The target was a DED domain-containing protein from unclassified Rotaria, possibly a single domain of it.

Target sequence: MSGDFDFRALLLKIQDLLSDNDRHRFLFLLGEDVPRYLRDDPSLSGTLHVLESLFEQAIISNQDCDYLIKAFKKIHCNDAAKRLEGSFLQSLAKIRI

Starting nanobody (VHH), numbered sequentially like the target: QVQLQESGGGLVQAGGSLRLSCAASGSISSFIRMDWDRQAPGKQRELVATIFRRGTALYADSVKGRFTISRDNAKNTVYLQMNSLKPEDTAVYYCNAVRRTGRHGEENYWGQGTQVTVSS

Predicted structure:
Amino acid sequence: MSGDFDFRALLLKIQDLLSDNDRHRFLFLLGEDVPRYLRDDPSLSGTLHVLESLFEQAIISNQDCDYLIKAFKKIHCNDAAKRLEGSFLQSLAKIRI
Amino acid sequence: QVQLQESGGGLVQAGGSLRLSCAASGSISSFIRMDWDRQAPGKQRELVATIFRRGTALYADSVKGRFTISRDNAKNTVYLQMNSLKPEDTAVYYCNAVRRTGRHGEENYWGQGTQVTVSS
Repeated sequence: MSGDFDFRALLLKIQDLLSDNDRHRFLFLLGEDVPRYLRDDPSLSGTLHVLESLFEQAIISNQDCDYLIKAFKKIHCNDAAKRLEGSFLQSLAKIRI
Repeated sequence: QVQLQESGGGLVQAGGSLRLSCAASGSISSFIRMDWDRQAPGKQRELVATIFRRGTALYADSVKGRFTISRDNAKNTVYLQMNSLKPEDTAVYYCNAVRRTGRHGEENYWGQGTQVTVSS
């Protein structure tokens, strides 16, 4: 199973932690980094399209999740940020083996 | 082709401090992440600290609160400030830099390592 597949699975789990209000704040924060029509849909489907847009723009990857960590902290979704940080550290440790 | 060179290792008493440097032969602003790893004799290499290009730093639990990773893009150097050193921190410390090569690819550059020995 590729690292990208595992990272996408992690992001799905993290999205389940977000309330509708969290998603609104997340989309507002991202601003011009996402297309306008995606910023107006805070549903899970809309949020997944936003994440795909960030992948396509090379703003995030399974090796570079800093953008998301900072974003979650800025909107006070600290549990999401901690889970992303912890899981990312674990994935890096496995690569060393 | 970027080359990494670690320095600042040595022998230090328990409770002491050391600052490691990892100097790059080219710009580090293009790397998405830079890491410090360590490997003690007979042990597997382990991640110590990582710093993203946007400045977020993450640490292994074993060093959290004692070590600080930082980067200076103007000097193309990443640092590891190691405080409150313990004999368990004895290892060869390696610098690693990660560059993105397309949507899903990556390149890793490794330094030669620098020895840190902490005596009790």

All structures and effects described here were computed, and none was confirmed by experiment.

The first variant, L58Y+N96Y, was predicted to be severely damaging. The binder's L58, in CDR2, had packed against target E85 and L89, while its N96, in CDR3, only grazed target R96. With tyrosines at both positions, the model could not place the binder reliably. Either ring may have been too bulky, but the pair could not be separated. The starting design remained the parent sequence.

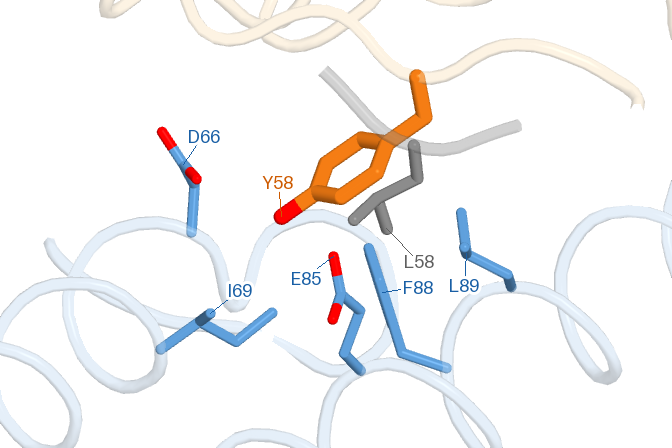
L58Y near target E85, F88 and L89, with the old side chain in gray, the new one in orange and target residues in blue. Here and below, any dashes link polar atoms that lie close in one sampled model; the text follows the consensus of the predictions, so the two can differ.

R54W+G55R, in CDR2, was predicted to be damaging and was dropped. Binder R54 had lain against target D66, Y67 and K70, with backbone hydrogen bonds to D66 and K70. Tryptophan kept only the bond to K70, and the new arginine, like the glycine before it, scarcely reached D66. Binder R53 also lost its salt bridge to target D64, and F52 its contact with target C65, suggesting that the enlarged loop sat less well.

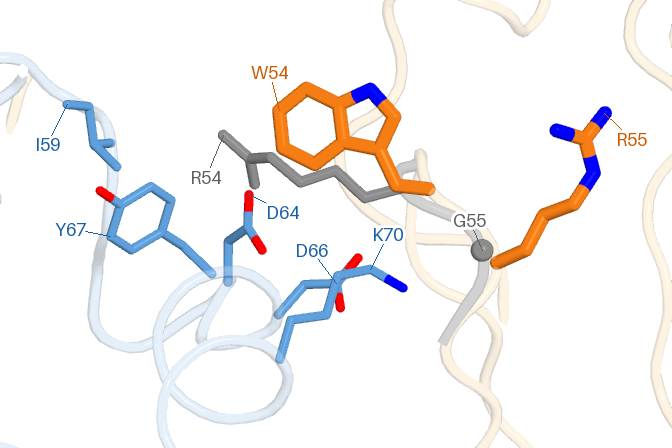
R54W+G55R with target D64, D66, Y67 and K70.

For F52I+R54G, the prediction was again damaging. Isoleucine retained the phenylalanine's contacts with target D64, D66 and F88 but not C65, while glycine kept the backbone hydrogen bonds and gave up the arginine's packing. New contacts from binder T50 to target L92 and binder T56 to target I69 evidently did not compensate. Neither mutation was kept, and their shares of the loss were unknown.

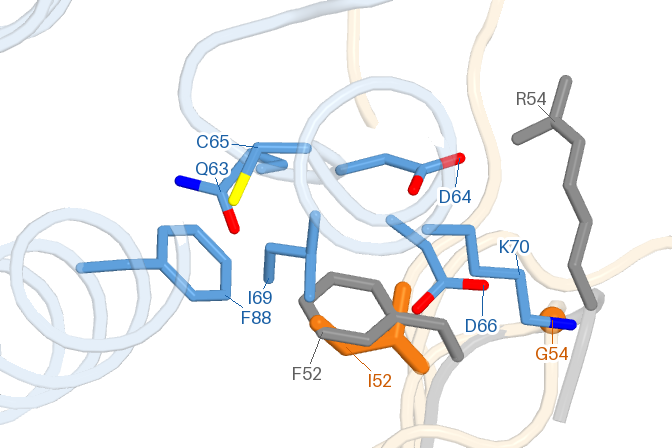
F52I+R54G with target D64, C65, D66, K70 and F88.

R33M, in CDR1, was predicted to be highly damaging. The arginine had hydrogen-bonded to the side chain and backbone of target Q63 and packed on F88 and L92, despite lying near the like charge of target R96. Methionine removed that potential repulsion, yet gave no dependable binding pose. A long hydrophobic chain was apparently no substitute for arginine with its charged, polar tip, so R33 stayed.

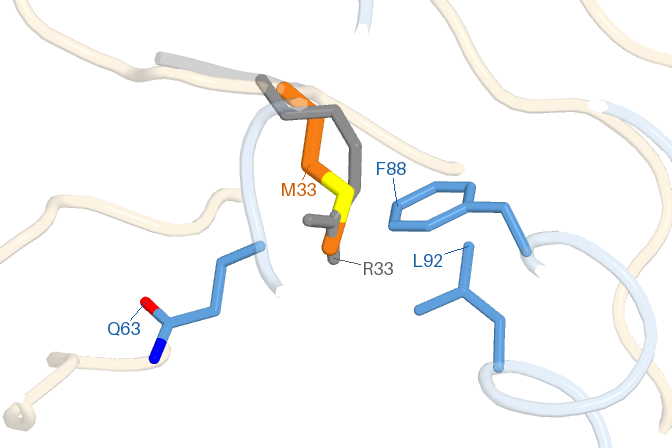
R33M beside target Q63, F88 and L92.

The CDR3 mutation E106V was predicted to be advantageous. Glutamate and valine both packed on target Q63, so no new contact explained the gain. Possibly a small nonpolar side chain was easier to bury there than a carboxylate, especially with the acidic target D64 next in the chain. This variant became the parent sequence.

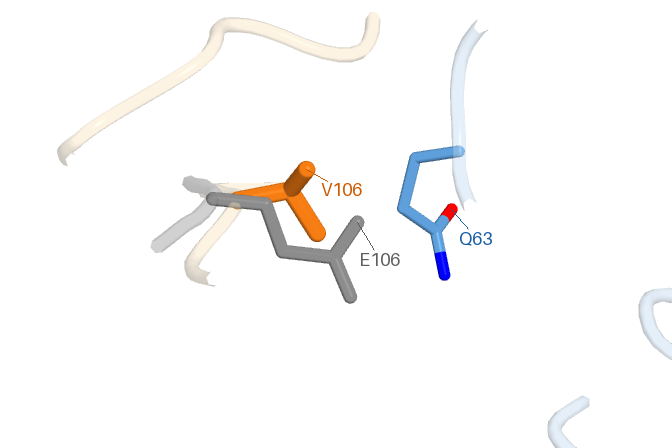
E106V next to target Q63.

R99K, also in CDR3, was predicted to be tolerated, with essentially no change. Neither residue made a lasting contact with the target, and the exchange preserved the positive charge. The parent sequence kept its arginine.

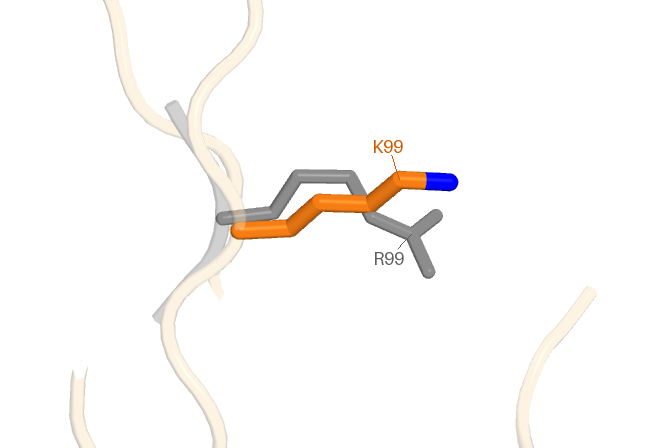
R99K, with no target residue close enough to be drawn.

With L58S came a strongly damaging prediction. Serine still touched target E85 and L89 and even added a hydrogen bond to E85, while binder F52 lost contact with target D64. The likely lesson was that a small polar group could not replace leucine's hydrophobic bulk against the target helix carrying L89. Leucine was retained.

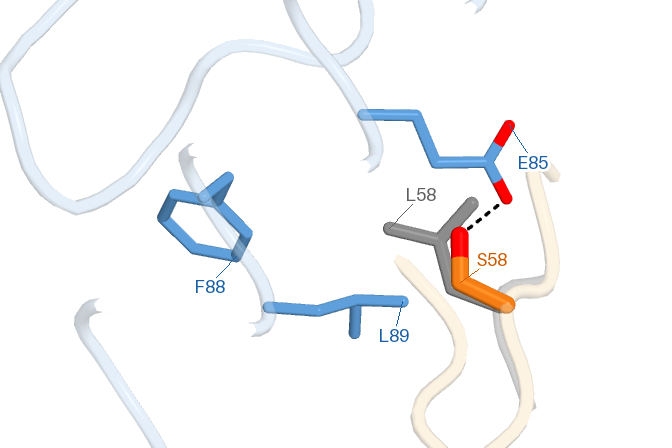
L58S facing target E85, F88 and L89.

R33G was predicted to be very damaging and was discarded. Glycine had no side chain to offer target Q63, F88 or L92, and the complex could not be modelled with confidence. Since methionine had fared similarly, the position appeared to need more than side-chain length or relief from the nearby positive charge.

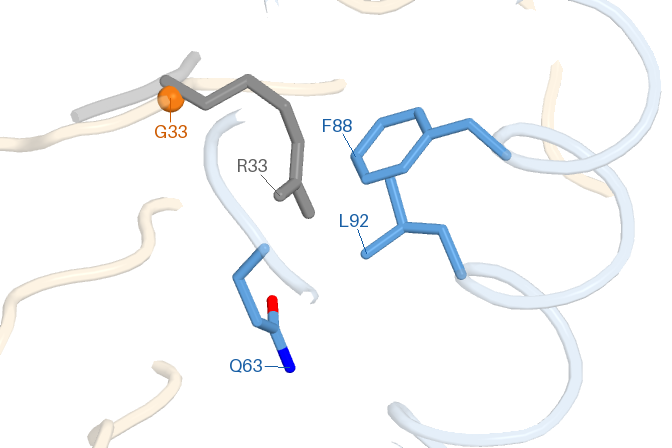
R33G beside target Q63, F88 and L92.

The combination R54Y+H104G was predicted to be damaging. In the parent sequence, binder R54 packed on target D66 and made backbone hydrogen bonds to D66 and K70, of which tyrosine preserved only the K70 bond. In CDR3, glycine gave up the histidine's contact with target D4. A weaker hold on D66 was a plausible cause, though neither mutation was isolated, and the parent sequence stood.

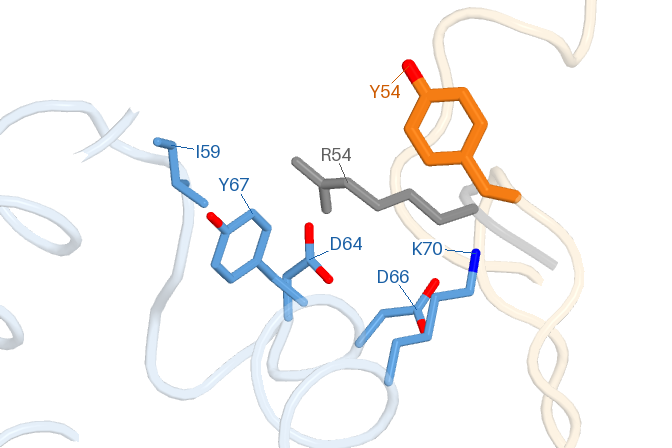
R54Y with target D64, D66, Y67 and K70.

R54Y+T56V likewise proved damaging in the prediction. This time tyrosine kept the backbone bonds and packed on target D66 and Y67. Valine touched target D66, I69 and K70 but lacked the hydroxyl with which binder T56 had bonded to D66. Elsewhere, binder R100 gained a hydrogen bond to target S61 and a salt bridge to target D64, binder R103 approached the like-charged target R8, and binder R33 left target F88. Depriving the aspartate of a polar partner may have mattered, but so many shifts obscured the cause. The variant was set aside.

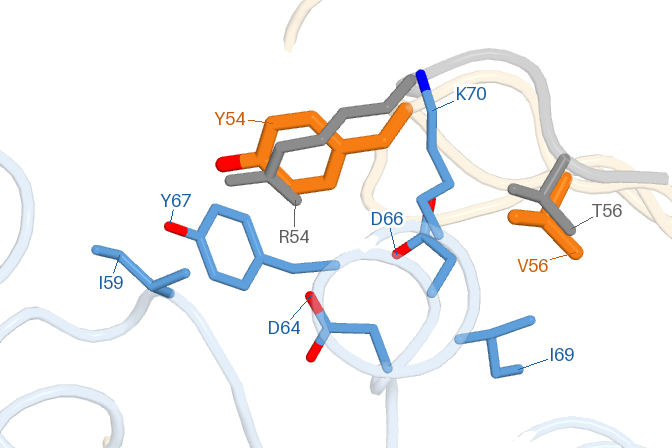
R54Y+T56V with target D66, Y67, I69 and K70.

R54S+H104L was predicted to be tolerated, performing about as well as the parent sequence without replacing it. Serine hydrogen-bonded to target D66 and packed on K70, in place of the arginine's backbone bonds. Leucine lost the contact with target D4 and only brushed target S61, while binder framework residue L47 reached target L89. In this combination, at least, position 54 needed neither a large side chain nor a positive charge.

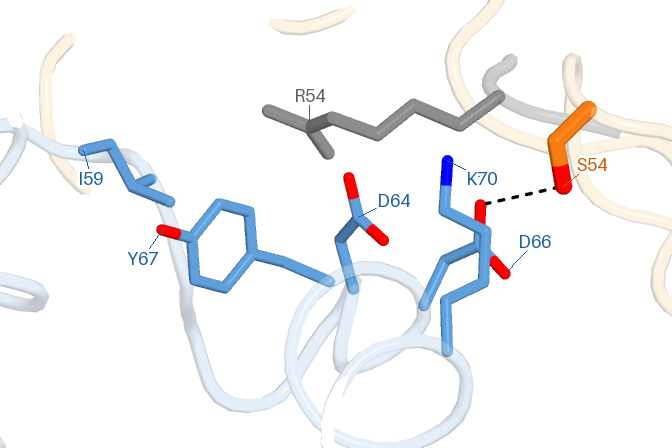
R54S with target D64, D66, Y67 and K70.

The prediction for H104Y was neutral. Tyrosine preserved the histidine's packing on target D4 and added a hydrogen bond to target R8. That the extra bond brought no benefit suggested that this part of CDR3 contributed little, and the mutation was not carried forward.

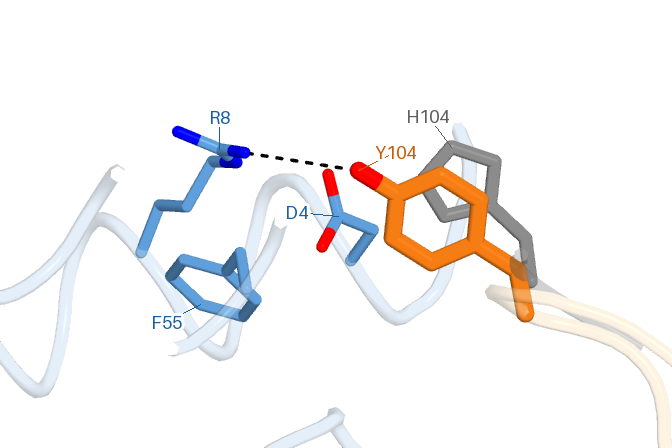
H104Y near target D4, R8 and F55.

F52L+H104G was predicted to be advantageous. Leucine kept the packing on target D66 and F88 while releasing D64, and glycine again gave up target D4. Binder G55 and T56 gained backbone hydrogen bonds to target D66, and binder T50 met target L92. Meanwhile, binder R33 stopped bonding to target Q63, and the binder R54 backbone to target K70, so those bonds appeared dispensable here. The smaller leucine may have let CDR2 settle around D66, although the glycine could also have contributed. Both mutations entered the parent sequence.

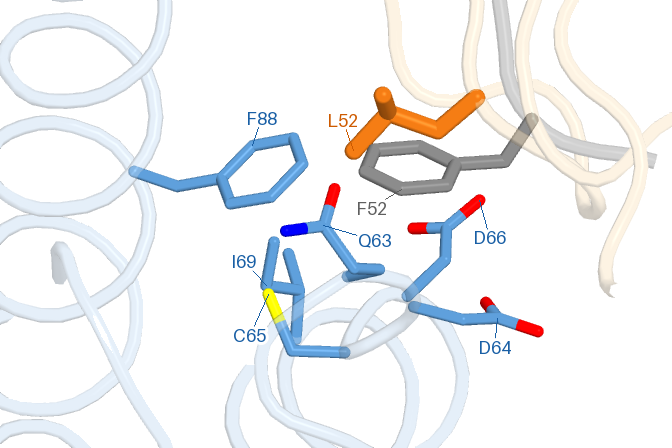
F52L with target D64, D66, I69 and F88.

On that background, R54Y+A57P was predicted to be advantageous. Tyrosine reproduced the arginine's backbone bond to target D66 and its packing on D66, Y67 and K70, and binder R53 gained packing on target D64. Neither alanine nor proline at binder position 57 had a stable target contact, but proline may have stiffened CDR2 in a suitable shape. Because R54Y had appeared in two damaging variants, its value probably depended on context, and it could not be given the credit alone. This variant became the parent sequence.

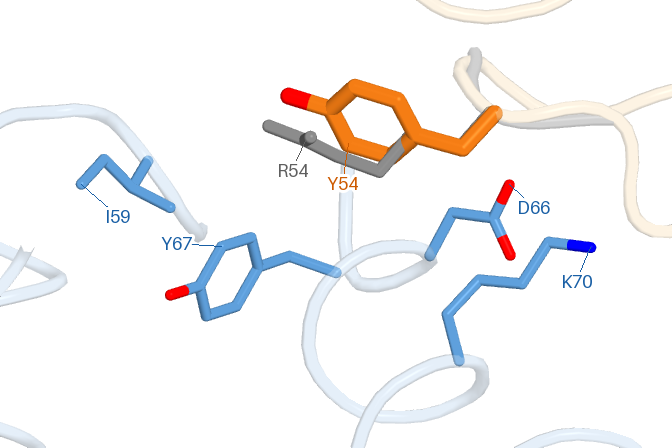
R54Y against target D66, Y67 and K70.

I32L+L58Q was predicted to be damaging and was not adopted. In CDR1, leucine packed on target Q63 and D64 just as isoleucine had. Glutamine at binder position 58 still touched target L89 but exchanged packing on E85 for a hydrogen bond to its backbone. The result echoed L58S, pointing to a cost of polarity there, though a contribution from I32L could not be excluded.

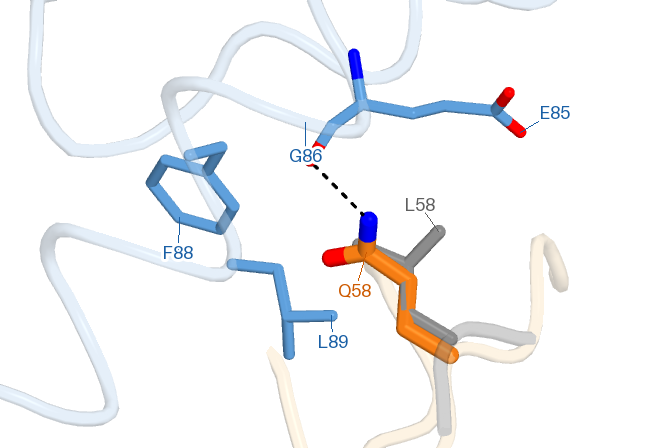
L58Q facing target E85, F88 and L89.

L52M was predicted to be tolerated, with no clear gain or loss. Methionine kept the leucine's contacts with target D66 and F88 and extended to C65 and I69. The site seemed to accept either aliphatic side chain without rewarding the longer reach, so leucine remained.

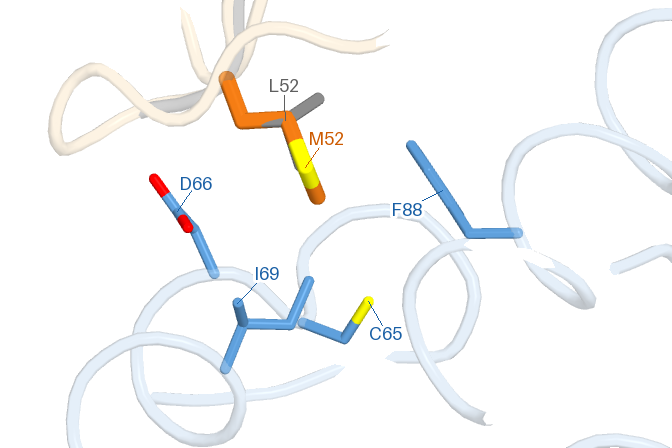
L52M with target C65, D66, I69 and F88.

The best design overall combined F52L+R54Y+A57P+H104G+E106V. It was predicted to be far better than the starting design, with a confidently modelled interface.

Final sequence: QVQLQESGGGLVQAGGSLRLSCAASGSISSFIRMDWDRQAPGKQRELVATILRYGTPLYADSVKGRFTISRDNAKNTVYLQMNSLKPEDTAVYYCNAVRRTGRGGVENYWGQGTQVTVSS

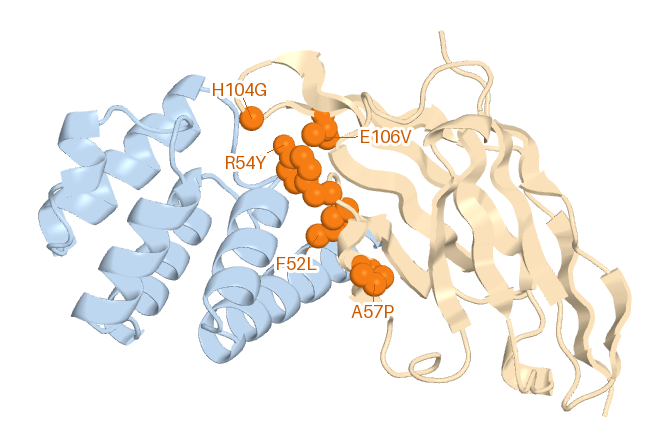
The whole final complex, with the target in pale blue, the binder in pale orange and side chains that differ from the start as orange spheres.

The predictions favored a binder that surrounded target D66 with hydrogen-bond partners and covered target F88, L89 and L92 with nonpolar surface. In CDR2, the backbone of binder residues 54 to 56 and the T56 hydroxyl served D66, while R53 paired with target D64. Binder position 52 did well with leucine or methionine against F88, and position 58 with leucine against E85 and L89. Arginine was strongly preferred at binder position 33, where it still packed on target L92 after its bonds to Q63 had gone. Binder D35 and D37 formed salt bridges with target R96, and binder L47 packed on L92 and R96, although these were never varied.

Around that core, the predictions preferred valine to glutamate at binder position 106, beside target Q63, and accepted the substitutions made alone at positions 99 and 104. Tyrosine at 54 was favored only in the company of L52, P57 and G104. They argued against replacing R33 or putting a polar residue at 58 and, less certainly because the mutations came in pairs, against tyrosines at 58 and 96, bulky residues at both 54 and 55, or removing the T56 hydroxyl. An added hydrogen bond or contact did not by itself mean better predicted binding.